Redesigning a nanobody against the MPN domain-containing protein of Helicobacter

The surface covered by the binder is a mixed one: one end of a helix and the loop that follows it offer leucines, an arginine and several exposed backbone groups, while a second loop presents two neighboring phenylalanines beside a glutamate. It belongs to an MPN domain-containing protein from Helicobacter, and the sequence used may be one domain of it. The binder is a nanobody of 113 residues, numbered here sequentially along the chain rather than by an antibody scheme.

Target sequence: MQLLIPSPLWEQILAHAKSQAPKECCGYMLGRSEGESNILTHFYAMSNIHPQPKEHFSFSPAEQLKVLREFSHLQIIGIYHSHPHSKPIPSQEDRAFMFFETYSNLIISLQGGISFASYRKINQEVQSESVKIYNTL

Starting nanobody: DVQLQASGGGSVQAGGSLRLSCVASQNISSFMITGWYRQVPGSQRERVALIWNGYPVYAGSVEGRFTISRDNAKNSIYLQMNNLKPEDSAVYYCRAEGRKDYWGQGTQVTVSS

Computed backbone of the complex, before any changes:
């Protein structure tokens, strides 16, 4: 299991996380799956509509429908969100939010610098996956 | 294990109609997302229409011409395709997304001008 992220998209996702601090950012990752690899080709920065956005996130249903309509040619391969003040480890709430076994769940931490991890929930067990950030020529 | 059986494809003239059906081997209401995708050879599958949280969502190219519906009693999802165009020609696949992800075998739609 792995998540493949082109370096330019990684930098944009990271910029989104930084711009929203001290609130959690969130978004959709879109692209394709090849075997056990999720390959990011696009992302959509989502609004965090949670009433307590420093410790939680929630998607806007209107933005979810917009993504489905506008990116019909791409697969949703997962979600990302940020932890501005904690490690890139899923909380119990984050674990409960993980539903689709095909989704990568990328967590970006801004605590004391930049760190990140990605997870999948398979057979009700949260498992880490490798994240590979690669250069495009 | 869930099986999805797609049917209702065929050949029609431009402006014609077809109705696709997909029957699930298990209770269709257990899937959070159900819908239809299509694929032209050499391209990736694209979303055509789906039902998400009870709401139908359409690709812009088919909105106003296609109607998705679900019949939980018959364990089925349907795609009513009206005013068909040659560019609608593709293999159509039904998909059911719950915790796991399932695909039908596909049904060919061919629209001649």
């Amino acid at each position: 299991m792995q998540l493949l992220i082109p370096s330019p998209l990684w930098e944009q996702i990271l910029a989104h996380a930084k711009s929203q601090a001290p609130k959690e950012c969130c978004g959709y990752m879109l692209g394709r799956s090849e075997g056990e690899s999720n390959i990011l080709t696009h992302f959509y920065a989502m609004s965090n509509i949670h009433p307590q956005p420093k410790e939680h996130f929630s998607f806007s249903p209107a933005e979810q429908l917009k993504v489905l309509r506008e990116f019909s040619h791409l697969q949703i391969i997962g979600i990302y969100h940020s932890h501005p003040h904690s490690k890139p480890i899923p909380s119990q709430e984050d674990r409960a939010f993980m539903f689709f076994e095909t989704y990568s769940n990328l967590i970006i931490s801004l605590q004391g610098g930049i760190s990140f991890a990605s997870y999948r929930k398979i057979n009700q067990e949260v498992q880490s996956e490798s994240v590979k950030i690669y250069n495009t020529l | 294990d869930v099986q999805l059986q797609a049917s209702g494809g065929g050949s029609v003239q431009a402006g014609g109609s077809l109705r696709l059906s997909c029957v699930a081997s298990q209770n269709i209401s257990s899937f959070m997302i159900t819908g239809w995708y299509r694929q032209v050879p050499g391209s990736q599958r694209e979303r055509v229409a789906l039902i998400w949280n009870g709401y139908p969502v359409y690709a812009g190219s088919v909105e106003g011409r296609f109607t998705i519906s679900r019949d939980n009693a018959k364990n089925s999802i349907y795609l009513q395709m009206n005013n068909l165009k040659p560019e609608d020609s593709a293999v159509y696949y039904c998909r059911a997304e719950g915790r796991k992800d399932y695909w039908g075998q596909g049904t060919q739609v061919t629209v001649s001008s």

The structures and the verdicts below are all computed; none has been measured in the laboratory. In the starting model, Met32 and Ile33 of the binder's CDR1 rest against the target's Phe99 and Phe100. Trp52 and Val57 of CDR2 lie on target Leu68, with Val57 also touching target Arg69, which pairs in charge with binder Glu63. Framework Arg47 uses its side chain to hydrogen-bond the target backbone at Leu68, Phe71 and Leu74, and its own backbone bonds with that of Ser72. In CDR3, Arg99 forms a backbone hydrogen bond with target Glu101 and contacts Gln124, while Lys100 makes a salt bridge to Glu101. This design is the first incumbent.

Round 1. The edit is Leu50→Phe + Trp52→Ile + Tyr58→Asp, all in CDR2. In the incumbent, Trp52 lies on target Leu68, Leu50 only grazes that same leucine, and Tyr58 just reaches target Arg69. The combination is strongly disfavored by the calculation, and the incumbent stays. The model finds no reliable placement for the variant, so there are no new contacts to compare. Isoleucine offers less surface than tryptophan to Leu68, which may contribute, but the three edits cannot be separated.

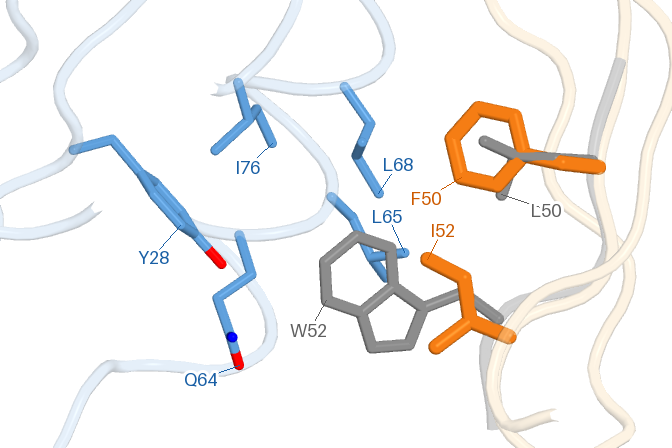
Trp52→Ile and Leu50→Phe, with the variant laid onto the earlier design's pose; old side chains are gray, new ones orange, and target residues, including Gln64, Leu65 and Leu68, blue. In every panel, a dashed line is a polar contact in that particular model; a bond that most other predictions lack is treated as absent in the text.

Round 2. A single CDR3 edit follows, Lys100→Ile. The lysine lies along target Glu101 and forms a salt bridge with it. Replacing it is strongly disfavored by the calculation, and the incumbent is unchanged. Again the model cannot place the binder with confidence. The likely reason is charge: isoleucine has none, so it cannot pair with the glutamate.

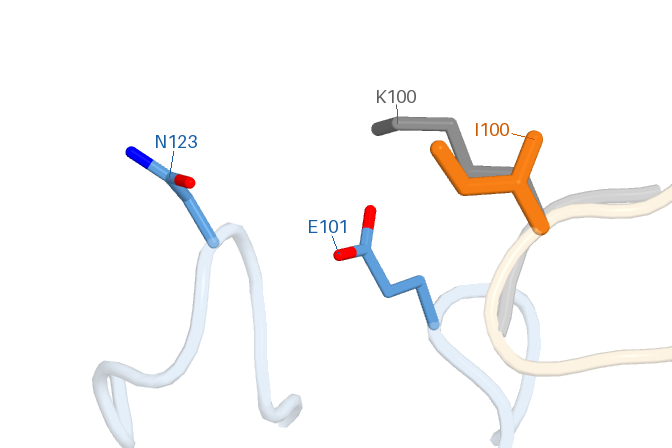
Lys100→Ile, shown with target residues Glu101 and Asn123.

Round 3. The edit is Tyr58→Trp + Ala59→Ser, at the end of CDR2. Tyr58 makes slight contact with target Arg69, and Ala59 makes equally slight contact with target Ser72. The calculation strongly disfavors the pair, which is dropped. No dependable pose emerges. Both new side chains are larger than the old, so crowding is possible, but nothing in the contacts confirms it or shows which edit matters.

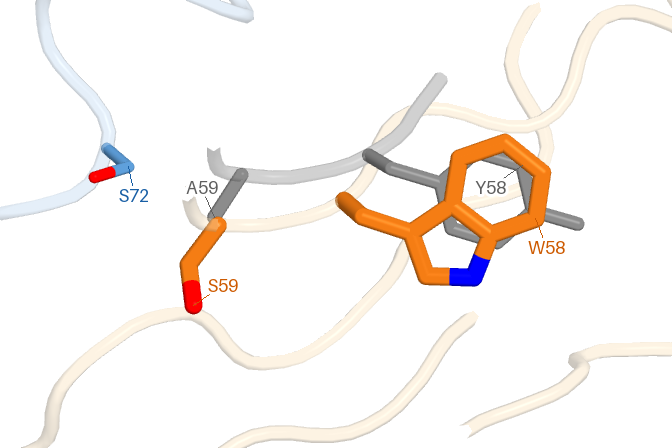
Ala59→Ser and Tyr58→Trp, shown with target residue Ser72.

Round 4. Met32→Asn changes one residue of CDR1. The methionine rests against both target phenylalanines, Phe99 and Phe100. The edit is favored by the calculation, and the incumbent now carries Asn32. The new side chain keeps its contact with Phe99 but not the one with Phe100. A smaller, more polar residue touching less of an aromatic pair is not an obvious improvement, and the contacts do not explain it.

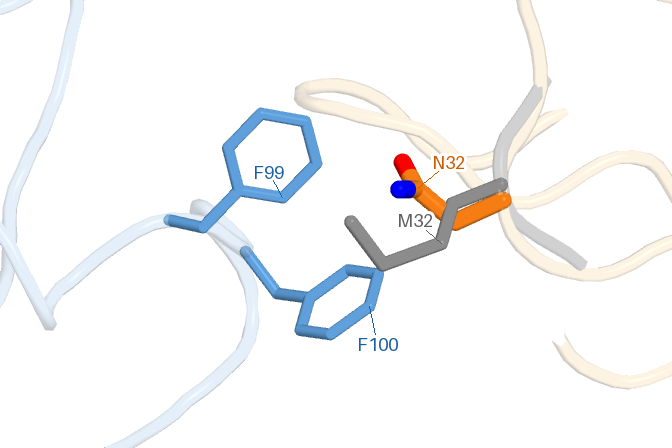
Met32→Asn, shown with target residues Phe99 and Phe100.

Round 5. The edit is Ile33→Met in CDR1 + Tyr58→Ser in CDR2. In the incumbent, Ile33 has only marginal contact with target Phe100, and Tyr58 much the same with target Arg69. The pair is favored by the calculation and carried forward. Met33 now sits firmly against Phe100, and Asn32 regains contact with that ring, while Ser58 still only skims Arg69. The salt bridge between binder Glu63 and Arg69 disappears. Methionine's longer nonpolar chain probably suits the phenylalanine, though the two edits are not tested apart.

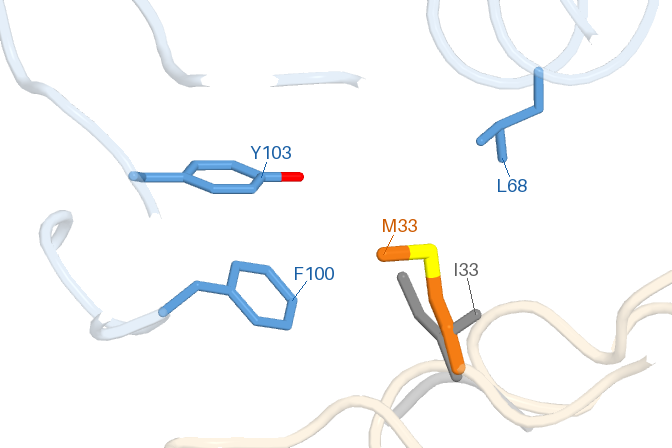
Ile33→Met, shown with target residues Leu68, Phe100 and Tyr103.

Round 6. Ser58→Gln revisits the edge of CDR2, where the serine has only a light touch on target Arg69. The calculation sees little to choose between the two, so the incumbent is kept. Gln58 reaches Arg69 no better than serine did, and neighboring Val57 loses its contact with that arginine. A side chain with so little contact probably has little influence here.

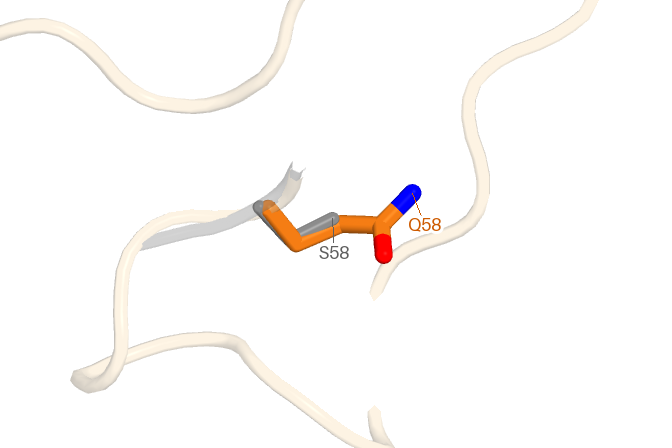
Ser58→Gln, with no target residue close enough to be drawn.

Round 7. Trp52→Tyr exchanges one aromatic residue for another in CDR2. In the incumbent, the tryptophan covers target Pro61, Gln64, Leu65 and Leu68. The tyrosine is disfavored by the calculation, and Trp52 remains. Tyr52 gains a hydrogen bond to Gln64 and stays against Gln64, Leu65 and Leu68, but leaves Pro61. Its polar hydroxyl may be a poor fit for a largely nonpolar patch, at a cost the new bond does not repay.

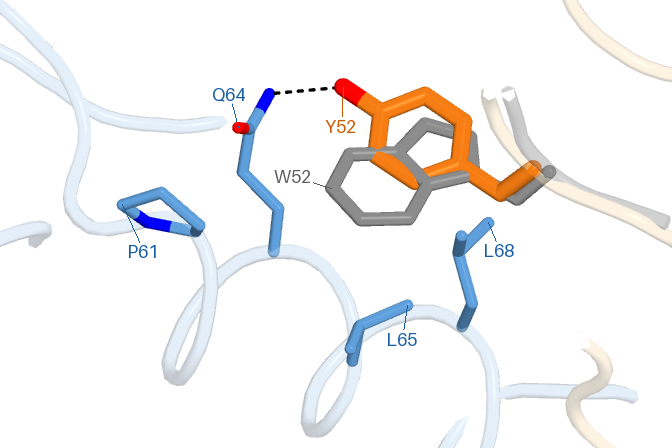
Trp52→Tyr, shown with target residues Pro61, Gln64, Leu65 and Leu68.

Round 8. The edit is Asn32→Ser in CDR1 + Arg95→Tyr in CDR3. Asn32 contacts target Phe99 and Phe100; Arg95 has no lasting contact with the target. Together they are strongly disfavored by the calculation and are not kept. Ser32 is left with a faint contact to Phe100, and Tyr95 makes none that lasts. Binder Glu46, Arg47 and Glu97 pick up contacts with target His73, the Leu74 backbone and Phe100, but Met33 loses Phe100, Leu50 loses Leu68, and Lys100 loses its salt bridge to Glu101. That lost charge pairing is a plausible cost, whichever edit causes it.

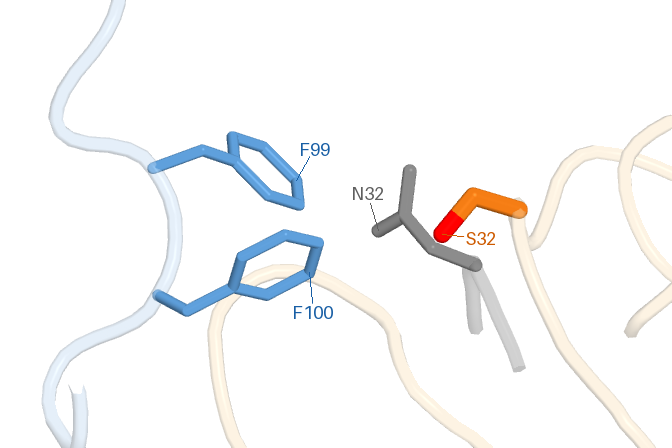
Asn32→Ser, shown with target residues Phe99 and Phe100.

Round 9. The edit is Asn32→Leu + Arg99→Lys. Asn32 touches both target phenylalanines, while Arg99 contacts Phe99 and Glu101, with a salt bridge and a backbone hydrogen bond to the glutamate. The result is neither favored nor disfavored by the calculation, and the incumbent stands. Leu32 keeps both phenylalanines. Lys99 gives up its predecessor's contacts and lies on target Gln124 instead. Elsewhere, binder Val57 reaches Leu65, Gly60 forms a backbone hydrogen bond with Arg69, and Glu97 meets Phe100. These gains may offset the lost charge pair.

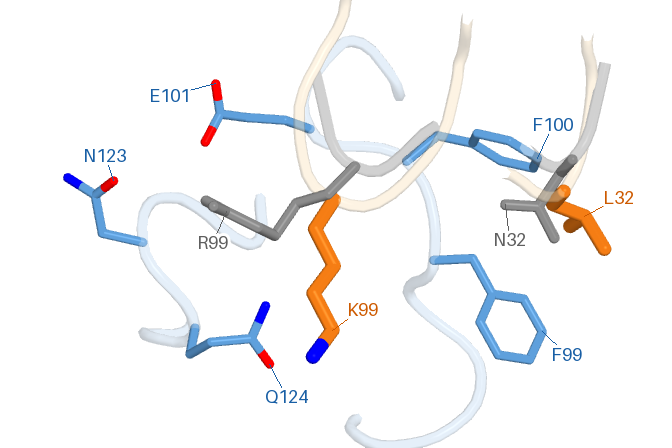
Arg99→Lys and Asn32→Leu, shown with target residues Phe99, Phe100, Glu101, Asn123 and Gln124.

Round 10. The edit is Asn32→Arg + Ser58→Gly. As before, Asn32 lies against target Phe99 and Phe100, and Ser58 hardly meets Arg69. The calculation strongly disfavors this pair, so neither edit is retained. The model offers no trustworthy pose. A large, charged arginine may sit poorly against two nonpolar rings, but the glycine's share is unknown.

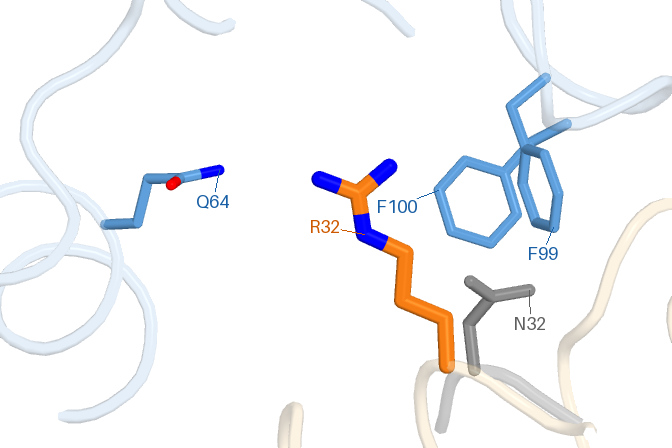
Asn32→Arg, shown with target residues Gln64, Phe99 and Phe100.

Round 11. Two neighbors in CDR3 change together, Arg99→Lys + Lys100→Ile. Both old residues form salt bridges with target Glu101, and Arg99 also touches Phe99. The outcome is strongly disfavored by the calculation; the incumbent survives. Lys99 keeps the backbone hydrogen bond and some contact with Glu101, but no salt bridge, and Ile100 scarcely meets the glutamate. With both charge pairs gone, Glu101 is probably left poorly satisfied.

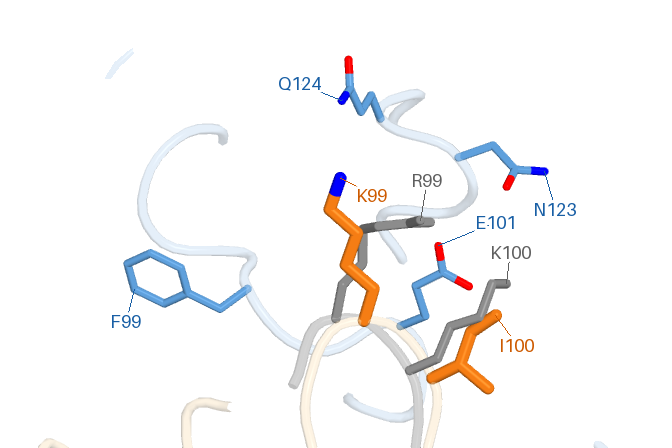
Arg99→Lys and Lys100→Ile, shown with target residues Phe99, Glu101, Asn123 and Gln124.

Round 12. The edit is Glu97→Met + Lys100→Glu, also in CDR3. Glu97 makes slight contact with target Phe100, and Lys100 holds its salt bridge to Glu101. This combination is disfavored by the calculation and goes no further. Met97 does settle against Phe100 and Tyr103, but Glu100 brings a negative charge close to the negative Glu101. Repulsion there is the likely reason, outweighing the added nonpolar contact.

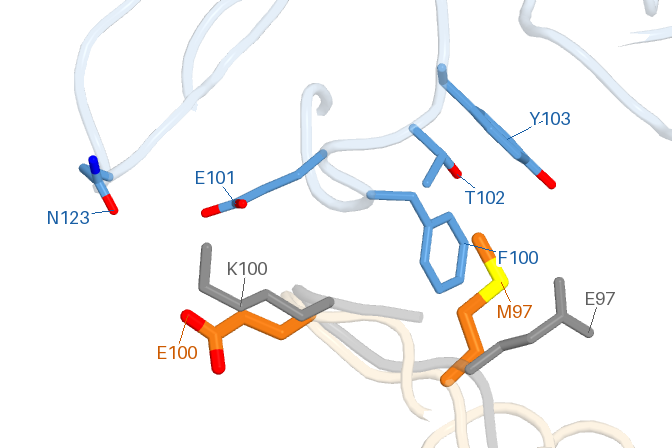
Glu97→Met and Lys100→Glu, shown with target residues Phe100, Glu101, Thr102, Tyr103 and Asn123.

Round 13. The edit is Asn32→Gln + Asn53→Lys + Ser58→Tyr. Asn32 contacts both target phenylalanines, Asn53 has no stable target contact, and Ser58 only brushes Arg69. By the calculation the variant is level with the incumbent, which therefore remains. Gln32 keeps both phenylalanines, Lys53 comes just within reach of target Gln64, and Tyr58 adds nothing firm at Arg69. The contacts hardly change, in keeping with the result.

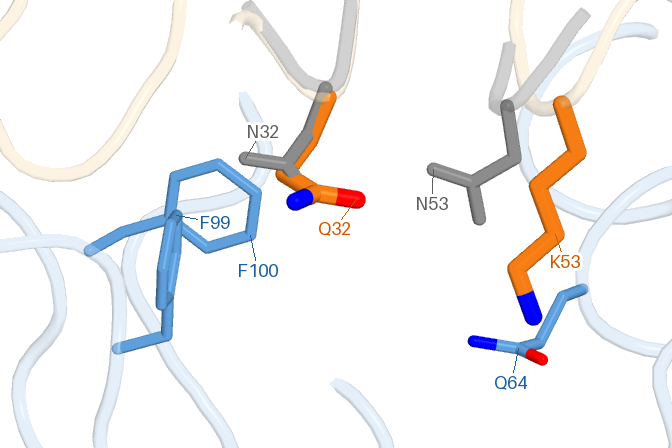
Asn32→Gln and Asn53→Lys, shown with target residues Gln64, Phe99 and Phe100.

Round 14. The edit is Leu50→Ile + Val57→Glu + Ser58→Leu, all in CDR2. Leu50 rests on target Leu68, Val57 on Leu68 and Arg69, and Ser58 lightly on Arg69. The set is strongly disfavored by the calculation and abandoned. The binder takes up a different pose, in which Glu57 hydrogen-bonds target His73 while Ile50 and Leu58 have no stable contact. A charged residue is probably a poor replacement for valine beside Leu68, though the edits cannot be judged singly.

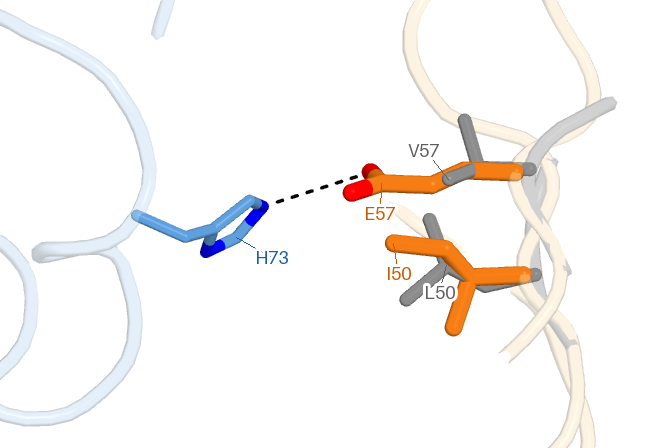
Val57→Glu and Leu50→Ile, with the old binder laid onto the new pose and target residue His73 drawn.

Round 15. The edit is Asn32→Gln + Trp52→Phe + Arg99→Tyr. Asn32 touches target Phe99 and Phe100; Trp52 covers Pro61, Gln64, Leu65 and Leu68; Arg99 contacts Phe99 and holds Glu101 by a salt bridge and a backbone hydrogen bond. The trio is strongly favored by the calculation and becomes the incumbent. Gln32 keeps both phenylalanines, Phe52 keeps all but Pro61, and Tyr99 forms a backbone hydrogen bond with target Phe99. Met33 and Val57 add contacts with Leu68 and Leu65, and Arg47 bonds to the Leu74 backbone, while Leu50 loses Leu68. Phenylalanine's wholly nonpolar ring probably suits the leucines, but no round isolates its share.

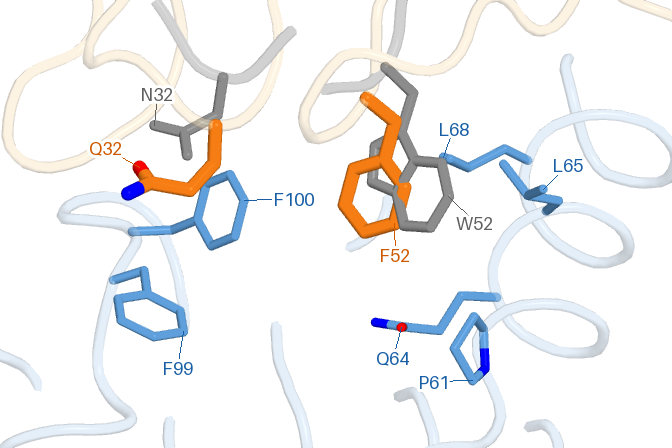
Trp52→Phe and Asn32→Gln, shown with target residues Pro61, Gln64, Leu65, Leu68, Phe99 and Phe100.

That variant is the best design overall, and the calculation strongly favors it over the starting nanobody. It differs from the start by Met32→Gln, Ile33→Met, Trp52→Phe, Tyr58→Ser and Arg99→Tyr.

Final nanobody: DVQLQASGGGSVQAGGSLRLSCVASQNISSFQMTGWYRQVPGSQRERVALIFNGYPVSAGSVEGRFTISRDNAKNSIYLQMNNLKPEDSAVYYCRAEGYKDYWGQGTQVTVSS

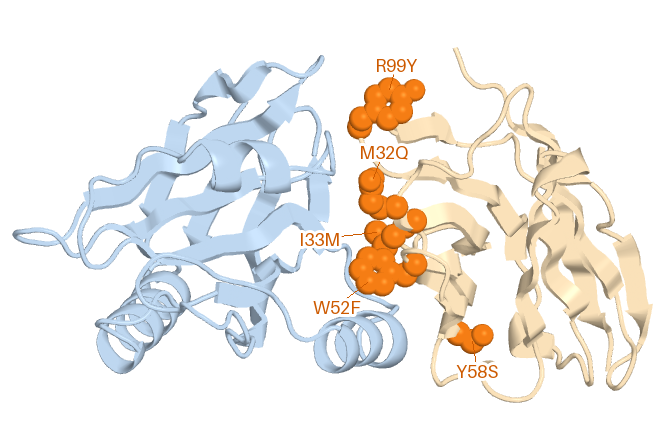
The whole final complex, with the target pale blue, the binder pale orange, and the side chains that differ from the start shown as orange spheres.

What this target wants from a binder, as far as the predictions go, is a positive charge facing Glu101 and nonpolar side chains over the helix and the phenylalanine pair. Lys100 is the clearest case: isoleucine alone is strongly disfavored, and glutamate fares badly in company with another edit. The charge at position 99 seems less essential while Lys100 remains, since lysine there comes out level and tyrosine belongs to the favored trio, each alongside other edits.

At position 52, the predictions favor an aromatic, nonpolar residue over Leu65 and Leu68. Phenylalanine appears in the best design, tyrosine is disfavored, and isoleucine occurs only in a failed combination. Position 33 appears to suit methionine against Phe100, and valine at 57 is best left nonpolar, though both lessons come from combined edits.

Position 32 is harder to read. Asparagine is favored over methionine, and glutamine and leucine are tolerated in combinations, so polarity alone does not decide it; serine and arginine appear only in strongly disfavored pairs. Position 58 accepts serine, glutamine and probably tyrosine, which suggests a minor role. Arg47 was never varied, but its hydrogen bonds to the target's loop backbone are a reason to keep it. The predictions advise most firmly against removing or reversing the charge at 100, and more tentatively against adding charge at 32 or 57.